# Substitutions in an antibody Fv against a putative XRE-type DNA-binding protein

The target is a putative XRE-type DNA-binding protein from Longimicrobium.

Target sequence: MIGHVTPADANIFADLGFEPIEAASLFLRSQLMRELVVIMRQRELKQQEAAALFGVSQPRVSELKRGKIDSFTIDSLVNMLAHAGMEVRVSLKKADEPRVVAPEVEEEWPEPEHALG

Starting Fv, with heavy (HC) and light (LC) chains each numbered sequentially: VH: EVQLQESGPSLVKPSQTLSLTCSVTGDSFTELQYSWIRKFPGNKLEYMGYIWDDGTAEYHPSLKSRISITRDTSKNQYYLQLNSVTTEDTATYYCASADLEVWGAGTTVTVSS VL: DIVLTQSPATLSVTPGDSVSLSCRASQSIDKMLHWYQQKSHESPRLLIKYASTRMSGIPSRFSGSGSGTDFTLSINSVETEDFGMYFCQQEYDDPLTFGGGTKLEIK

Backbone model:
């Protein structure tokens, strides 16, 4: 059996003993970082090209590729995704339920008749 | 602090598959990626590849046809498989954090008849 | 692949001497170069990141400099515990690569 991660919805940071609030932040950041790496893989970008796309320095792209979660904030990751043409949407669920799933990231903008209102 | 330990056979015959395990322990597991590096006789270091928490791996181009890196997060372990080994694969094998700040102790593998 | 060439291959010194180890990259790698120490029977230890940033716990006698293609690790007043191998490593692009190493040995 090829082991990757625990189930897709599982917050591995909670299993590692992080406090619930911190684990939620780490989980969201890890999901956003993964989406950026997916963009790099799909577009076959070298680090210099990804730096230009994401609007950051090449060292920041290297940190992203190395999974340096503590070097990133949710704000910085959202900014990088926006530079790549991605829209981050957030939904919330009331407390007493499983931990919040990371926001979905979409590549498309709303259709013109919808977006122009 | 995160600690890494390699395990596996010290001797492998040519044409066989080299299989190694990296066990991750410690009180902080914020690393999303782990990597394998080897050091040849003569002190040459080679970065072999790494694996993300989603199971996606990237490999050195010269090894891509015969290397596999996999992970079992429920055991905090990740694995190296290197197929069709030759005596030129004799080396000390290290696992490390993806940023190469934390290294395992290394395990020496000899490929010989 | 980005090739890192270290020189000299061996450097023989007396404790108390000051030394410089060279690493040259086959293309500009900005400051994306790291230095490691490896003593006998030990795993590599990260000394310097990004050409000049000393890691926590590394003695101040170690310093790094350079940018682009030419990089230097300096050790002021070598101590007996400093003997061993020194490697540079680039993080500019994949695959990550290492220099061939410099052996620092007692004269």
């Amino acid at each position: 059996m090829i082991g990757h991660v625990t189930p897709a919805d599982a917050n591995i940071f909670a299993d590692l003993g992080f406090e619930p609030i911190e684990a939620a932040s780490l989980f969201l950041r890890s999901q956003l970082m993964r989406e950026l790496v997916v963009i790099m893989r799909q577009r076959e970008l070298k680090q210099q090209e990804a730096a230009a796309l994401f609007g950051v320095s090449q060292p920041r792209v290297s940190e992203l590729k190395r999974g340096k979660i503590d070097s990133f904030t949710i704000d910085s990751l959202v900014n990088m995704l926006a530079h790549a043409g991605m829209e981050v949407r957030v939904s919330l669920k009331k407390a007493d339920e499983p931990r919040v799933v990371a926001p979905e990231v979409e590549e498309e903008w709303p259709e013109p008749e919808h977006a122009l209102g | 602090e995160v600690q890494l330990q390699e395990s596996g056979p010290s001797l492998v015959k040519p044409s066989q598959t080299l299989s190694l395990t990296c066990s991750v322990t410690g009180d902080s597991f914020t690393e999303l990626q782990y990597s394998w590096i080897r050091k040849f006789p003569g002190n040459k270091l080679e970065y072999m590849g790494y694996i993300w928490d989603d199971g996606t791996a990237e490999y050195h181009p010269s090894l891509k046809s015969r290397i596999s890196i996999t992970r079992d997060t429920s055991k905090n372990q990740y694995y190296l498989q290197l197929n069709s080994v030759t005596t030129e694969d004799t080396a000390t094998y290290y696992c490390a954090s993806a940023d190469l700040e934390v290294w395992g102790a290394g395990t020496t593998v000899t490929v010989s008849s | 692949d980005i090739v890192l060439t270290q020189s000299p291959a061996t450097l023989s010194v007396t404790p108390g001497d000051s030394v410089s180890l060279s690493c040259r990259a086959s293309q500009s790698i900005d400051k994306m170069l790291h230095w490691y120490q490896q003593k006998s029977h030990e795993s590599p230890r990260l000394l310097i990141k990004y050409a000049s940033t000393r890691m926590s716990g590394i003695p101040s006698r170690f310093s790094g400099s350079g940018s682009g293609t030419d990089f230097t690790l300096s050790i002021n007043s070598v101590e007996t515990e400093d003997f061993g191998m020194y490697f540079c490593q680039q993080e500019y692009d994949d695959p990550l690569t290492f220099g061939g190493g410099t052996k620092l040995e007692i004269k």

All structures and binding effects here are computed predictions, not experimental measurements.

## Round 1: HC D99Y

Q: How does HC D99Y, in CDR-H3, compare with the starting design?

A: It is predicted to be severely damaging. HC Asp99 rests against target Lys68 and forms a salt bridge with it. Tyrosine is bulkier and uncharged, so it cannot supply that pairing, which may be why no reliable binding arrangement emerges. The starting design remains the running best.

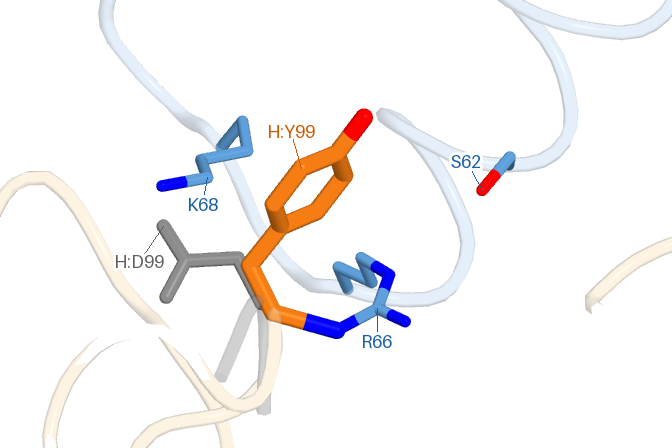
HC D99Y near target Ser62, Arg66 and Lys68, with the old side chain gray, the new one orange and target residues blue. Dashes in these pictures mark polar contacts in a single prediction; only those that persist from model to model count as bonds in the text.

## Round 2: HC D99Q and LC D93Y

Q: What happens when HC D99Q accompanies LC D93Y in CDR-L3?

A: The pair comes out far behind in the prediction and is dropped. Both aspartates lie against target lysines, HC Asp99 at Lys68 and LC Asp93 at Lys46. The variant's placement is uncertain. Removing negative charge from this basic surface is a plausible cause, but neither substitution is isolated.

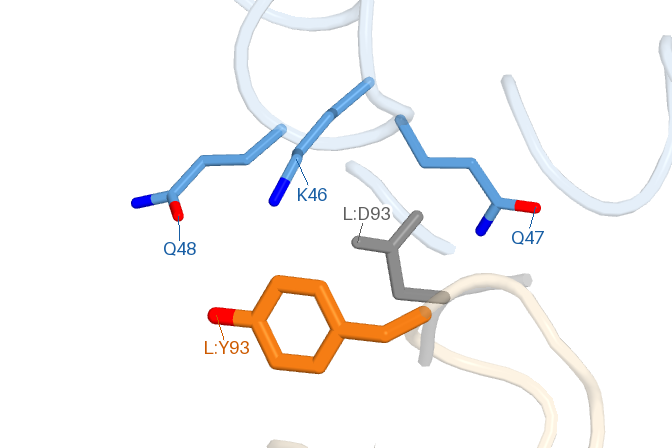
LC D93Y, overlaid on the earlier pose, near target Lys46, Gln47 and Gln48.

## Round 3: HC A98L and LC D93M

Q: How do HC A98L, in CDR-H3, and LC D93M fare together?

A: They bring a large predicted loss and are discarded. HC Ala98 sits against target Arg66, where leucine may not fit, while methionine removes the acid beside target Lys46. Either could explain why the complex cannot be modelled reliably.

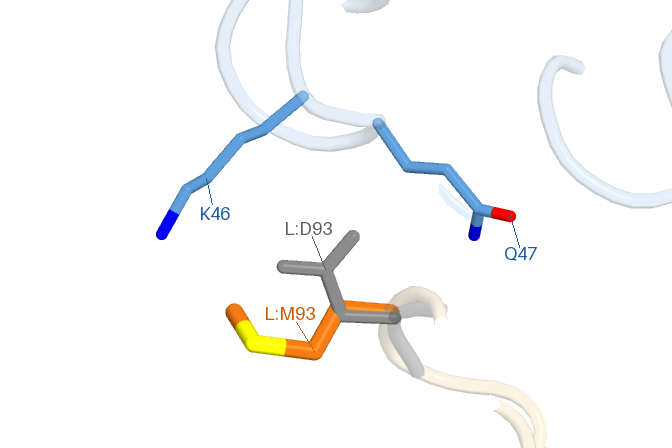
LC D93M, superimposed on the earlier pose, beside target Lys46 and Gln47.

## Round 4: LC M32W

Q: What does LC M32W do in CDR-L1?

A: It is predicted to be damaging, so methionine stays. LC Met32 leans on target Pro59, in a helix. Tryptophan yields no dependable pose, perhaps because its rigid rings cannot adapt as a flexible methionine can.

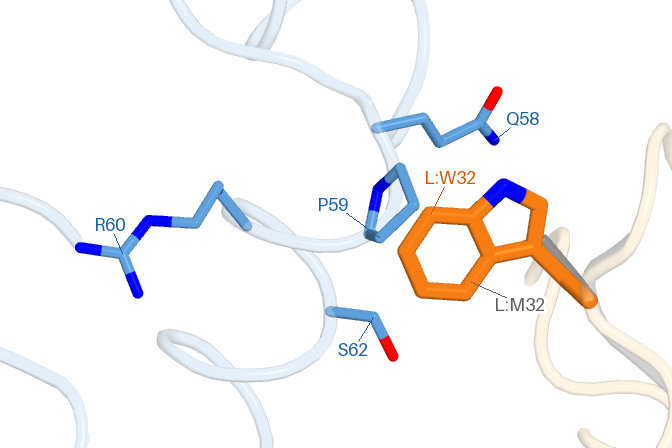
LC M32W, placed on the earlier pose, near target Gln58, Pro59, Arg60 and Ser62.

## Round 5: LC L96A

Q: What follows from LC L96A in CDR-L3?

A: The variant falls behind in the prediction and is set aside. LC Leu96 lies against target Arg66, whose side chain has a nonpolar stem. Alanine probably leaves a gap there, though its pose is too uncertain to tell.

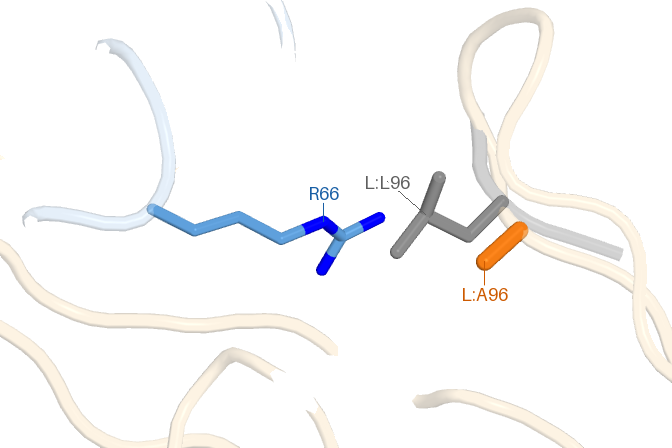
LC L96A beside target Arg66.

## Round 6: HC W52F and LC L96M

Q: How does the design respond to HC W52F, in CDR-H2, with LC L96M?

A: The result is a predicted loss, and neither is kept. HC Trp52 covers target Val37, Lys65 and Gly67, and LC Leu96 meets Arg66. Phenylalanine offers less surface and methionine a different shape, but with no trustworthy pose their effects cannot be separated.

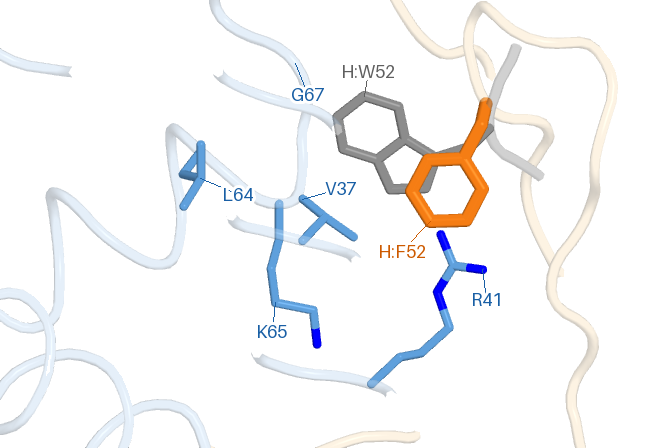
HC W52F near target Val37, Arg41, Leu64, Lys65 and Gly67.

## Round 7: HC Q33L

Q: What is the effect of HC Q33L in CDR-H1?

A: It is predicted to be tolerated, leaving the running best unchanged. HC Gln33 hydrogen-bonds to the backbone of target Lys65 and touches Arg66, whereas leucine meets Gly67. The binder shifts and HC Tyr50 picks up a bond to that backbone, possibly compensating.

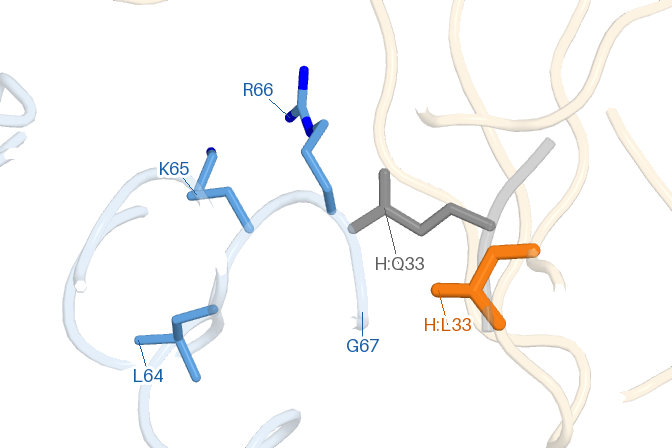
HC Q33L near target Leu64, Lys65, Arg66 and Gly67.

## Round 8: HC A98Q

Q: How does HC A98Q fare on its own?

A: It comes out far behind in the prediction, so alanine is retained. The contact between HC Ala98 and target Arg66 gives way to an unresolved pose. As with leucine in round 3, the likely difficulty is too little room for a longer side chain.

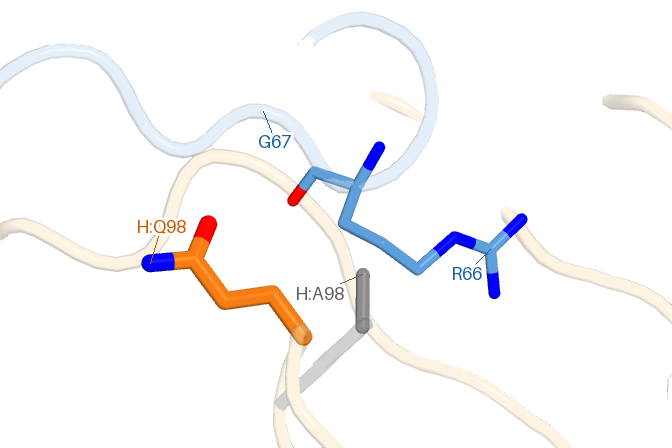
HC A98Q beside target Arg66 and Gly67.

## Round 9: HC T30I

Q: Where does HC T30I, in CDR-H1, leave the design?

A: The prediction is about level, and threonine stays. HC Thr30 only grazes target Phe18, Gly67, Ile69 and Asp70. Isoleucine settles against Phe18 and Leu26, and HC Asp53 gains a salt bridge with target Arg34, yet these contacts bring no clear benefit.

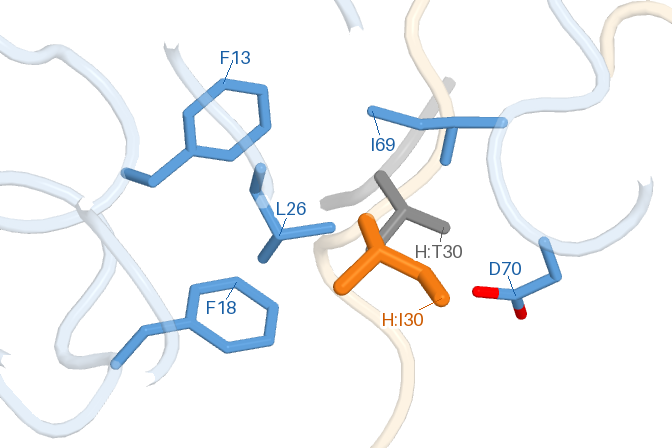
HC T30I near target Phe13, Phe18, Leu26, Ile69 and Asp70.

## Round 10: HC F29P

Q: What comes of HC F29P in CDR-H1?

A: It is predicted to be advantageous and becomes the running best. HC Phe29 has no consistent target contact, and proline merely brushes target Leu26. LC Lys49 also approaches target Lys68, a like charge. These contacts do not explain the gain; proline may instead restrain the loop in a useful shape.

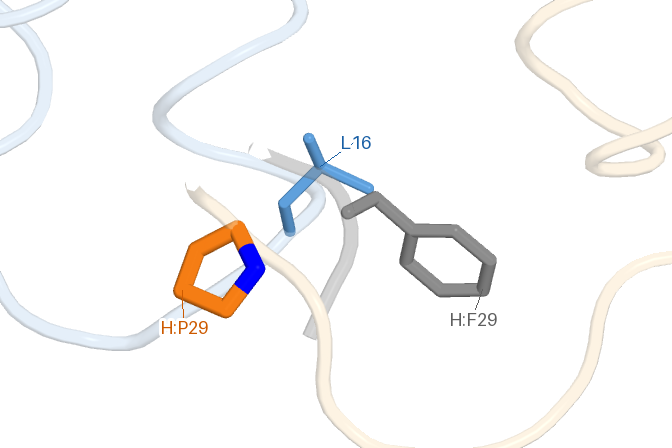
HC F29P near target Leu16.

## Round 11: HC E31L

Q: How does HC E31L, in CDR-H1, compare with the Pro29 design?

A: It makes little predicted difference and is not adopted. Neither glutamate nor leucine holds a lasting target contact here, which may explain the indifference. New contacts of HC Trp52 with target Lys65 and HC Asp99 with Arg66 leave the outcome unchanged.

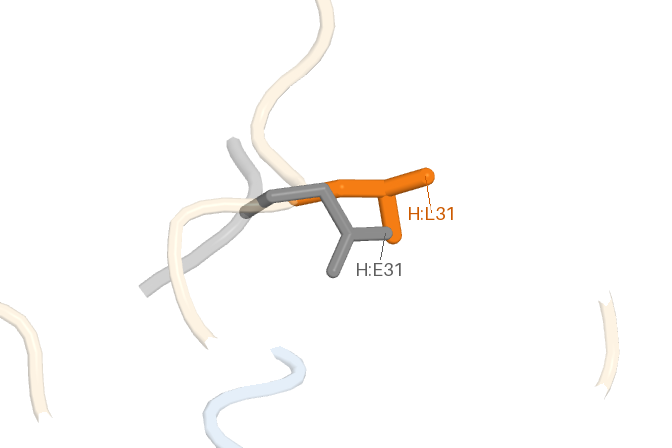
HC E31L, with no target residue close enough to draw.

## Round 12: HC Q33A and HC D53L

Q: What happens when HC Q33A joins HC D53L in CDR-H2?

A: The pair comes out ahead in the prediction, and both are carried forward. At HC position 53, a salt bridge with target Arg34 gives way to leucine nestling against helical Ile12 and Phe13. HC Ala33 loses glutamine's bond to the target Lys65 backbone and only skims Arg66, but HC Trp52 now makes that bond. Burying nonpolar surface may help, though neither substitution earns the credit alone.

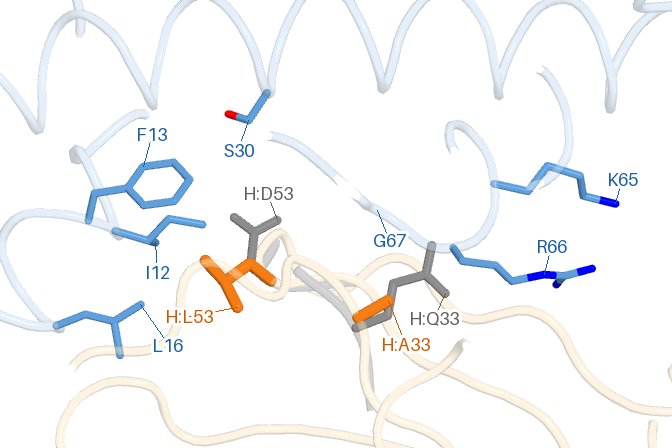
HC D53L and Q33A near target Ile12, Phe13, Lys65 and Arg66.

## Round 13: HC L53R and LC L96W

Q: What do HC L53R and LC L96W do together?

A: They are predicted to be severely damaging and are dropped. Arginine loses HC Leu53's contacts with target Ile12 and Phe13. LC Trp96 still meets target Arg66, adding contact with Lys65 and a hydrogen bond to Gln47, but LC Asp94 loses its salt bridge with Arg66. Charge near a hydrophobic patch, crowding near Arg66, or both could be responsible.

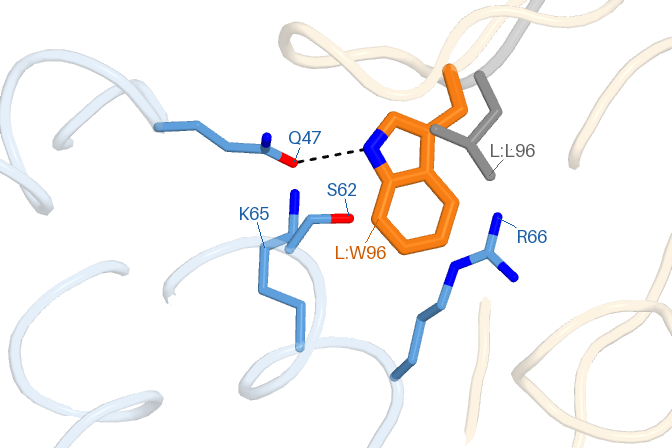
LC L96W near target Gln47, Ser62, Lys65 and Arg66.

## Round 14: HC E31Y

Q: How does HC E31Y compare with the running best?

A: It is tolerated in the prediction but not retained. HC Glu31 now forms a salt bridge with target Lys68, whereas tyrosine only grazes Gly67. That bridge appears dispensable, perhaps because HC Asp99 also serves this lysine.

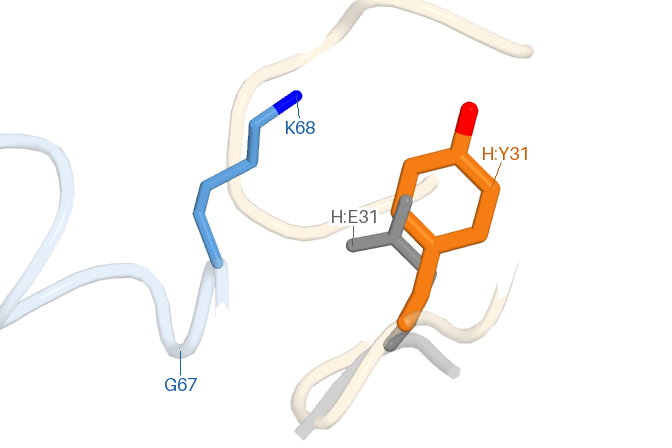
HC E31Y near target Gly67 and Lys68.

## Round 15: HC E58A

Q: What is the effect of HC E58A in CDR-H2?

A: There is neither a clear predicted gain nor a loss, and glutamate stays. Alanine gives up the salt bridge with target Arg41, while HC Ser28 gains contact with target Phe18. The bridge may contribute little, as is common for exposed charge pairs.

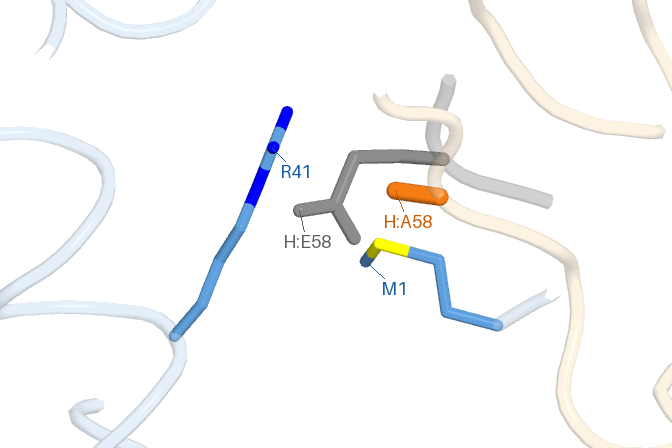
HC E58A near target Met1 and Arg41.

## Round 16: HC Y50I

Q: What follows from HC Y50I in CDR-H2?

A: It gives a predicted gain and becomes the running best. Both side chains only skim target Lys65 and Arg66, so the effect seems indirect. HC Trp52 gains a hydrogen bond to the target Leu64 backbone, HC Thr30 reaches Leu26, and HC Leu32 trades target Ser30, Met33 and Gly67 for Leu16. The smaller residue may let these loops settle better.

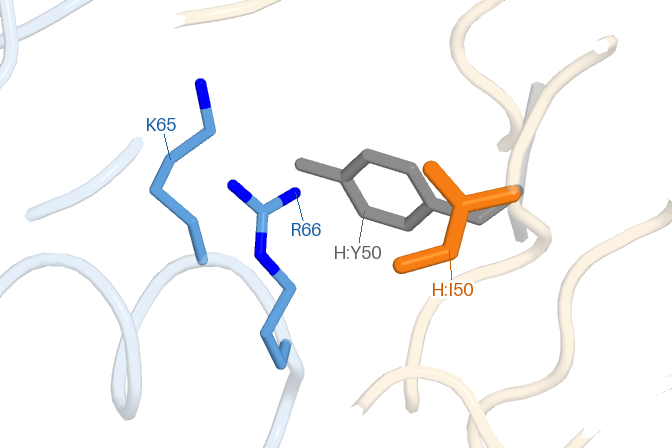
HC Y50I beside target Lys65 and Arg66.

## Round 17: HC L32M and HC I50Y

Q: How does HC L32M, in CDR-H1, fare with HC I50Y?

A: The combination is predicted to be damaging and is discarded. HC Met32 keeps target Phe13 but exchanges Leu16 for Gly67 and Ile69. HC Tyr50 bonds to the target Lys65 backbone, while the Leu64 and Leu26 contacts from round 16 disappear. Restoring tyrosine plausibly contributes, leaving methionine's own effect unknown.

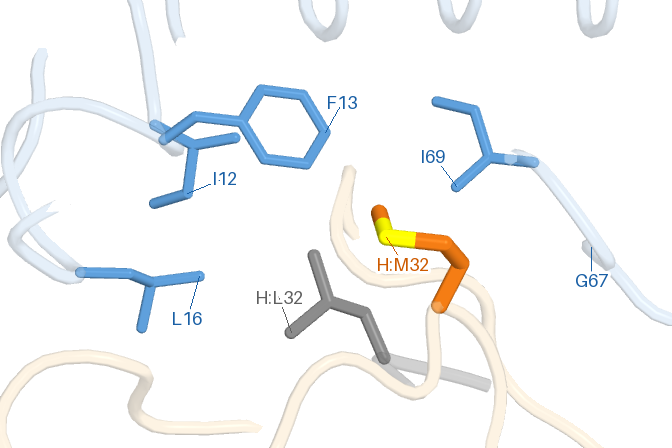
HC L32M near target Ile12, Phe13, Leu16, Gly67 and Ile69.

## Round 18: LC E91D

Q: What does LC E91D do in CDR-L3?

A: It comes out behind in the prediction, so glutamate remains. Aspartate keeps the hydrogen bonds to target Gln47 and Ser62 and adds a salt bridge with Arg66, but no longer fits snugly against Ser62. HC Thr30 loses target Leu26 and Ile69, and HC Leu32 leaves Leu16. The shorter acid may pull the whole interface into a less favorable position.

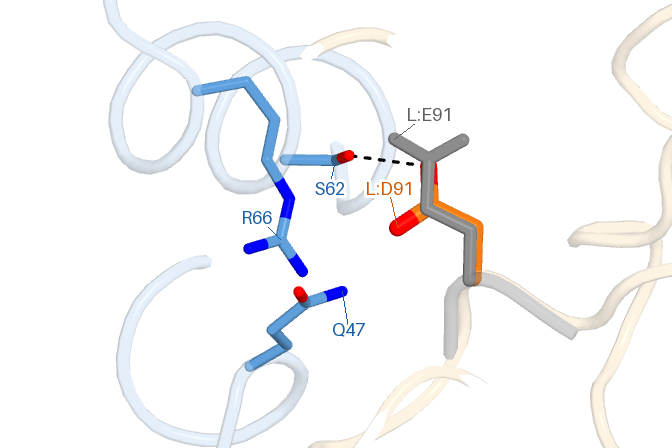
LC E91D near target Gln47, Ser62 and Arg66.

## What this target wants from a binder

The best design overall is that of round 16, carrying HC F29P, Q33A, Y50I and D53L. It comes out far ahead of the start in the prediction, with moderate confidence in its modelled interface.

Final sequence: VH: EVQLQESGPSLVKPSQTLSLTCSVTGDSPTELAYSWIRKFPGNKLEYMGIIWLDGTAEYHPSLKSRISITRDTSKNQYYLQLNSVTTEDTATYYCASADLEVWGAGTTVTVSS VL: DIVLTQSPATLSVTPGDSVSLSCRASQSIDKMLHWYQQKSHESPRLLIKYASTRMSGIPSRFSGSGSGTDFTLSINSVETEDFGMYFCQQEYDDPLTFGGGTKLEIK

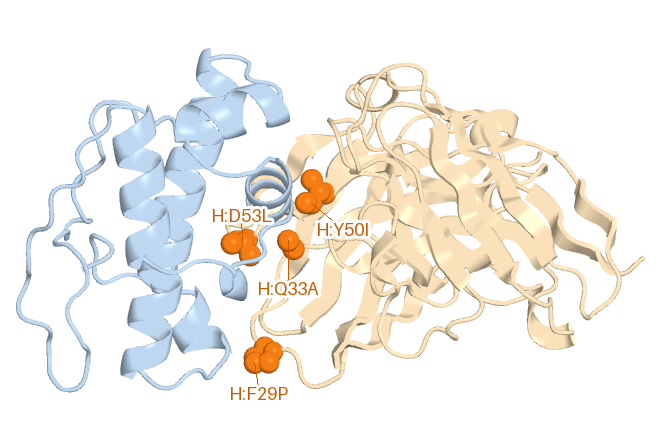
The final complex, with the target pale blue, the binder pale orange and side chains that differ from the start as orange spheres.

The predictions favor acids facing the target's basic residues: HC Asp99 at Lys68 and LC Asp94 at Lys65 and Arg66. LC position 91 prefers glutamate to aspartate at Ser62. LC Tyr92, never varied, hydrogen-bonds to target Gln47, Gln48 and Gln58. Around target Arg66, the predictions favor a small HC Ala98 and a medium-sized LC Leu96, and at Pro59 a flexible LC Met32.

The target's hydrophobic face appears to suit nonpolar side chains. In the final model, HC Pro29 meets target Phe18, Leu32 meets Phe13 and Leu16, and Leu53 lies against Met33, Gly67 and Ile69. HC Trp52 covers target Met33, Arg34 and Val37 while bonding to the Leu64 and Lys65 backbone, with isoleucine preferred to tyrosine at nearby HC position 50. HC positions 30, 31 and 58 tolerate the substitutions tried.

The predictions argue against neutralizing HC Asp99, enlarging HC Ala98 or LC Met32, and trimming LC Leu96 or LC Glu91. An added salt bridge or hydrogen bond is no guarantee of a predicted gain if the surrounding fit suffers.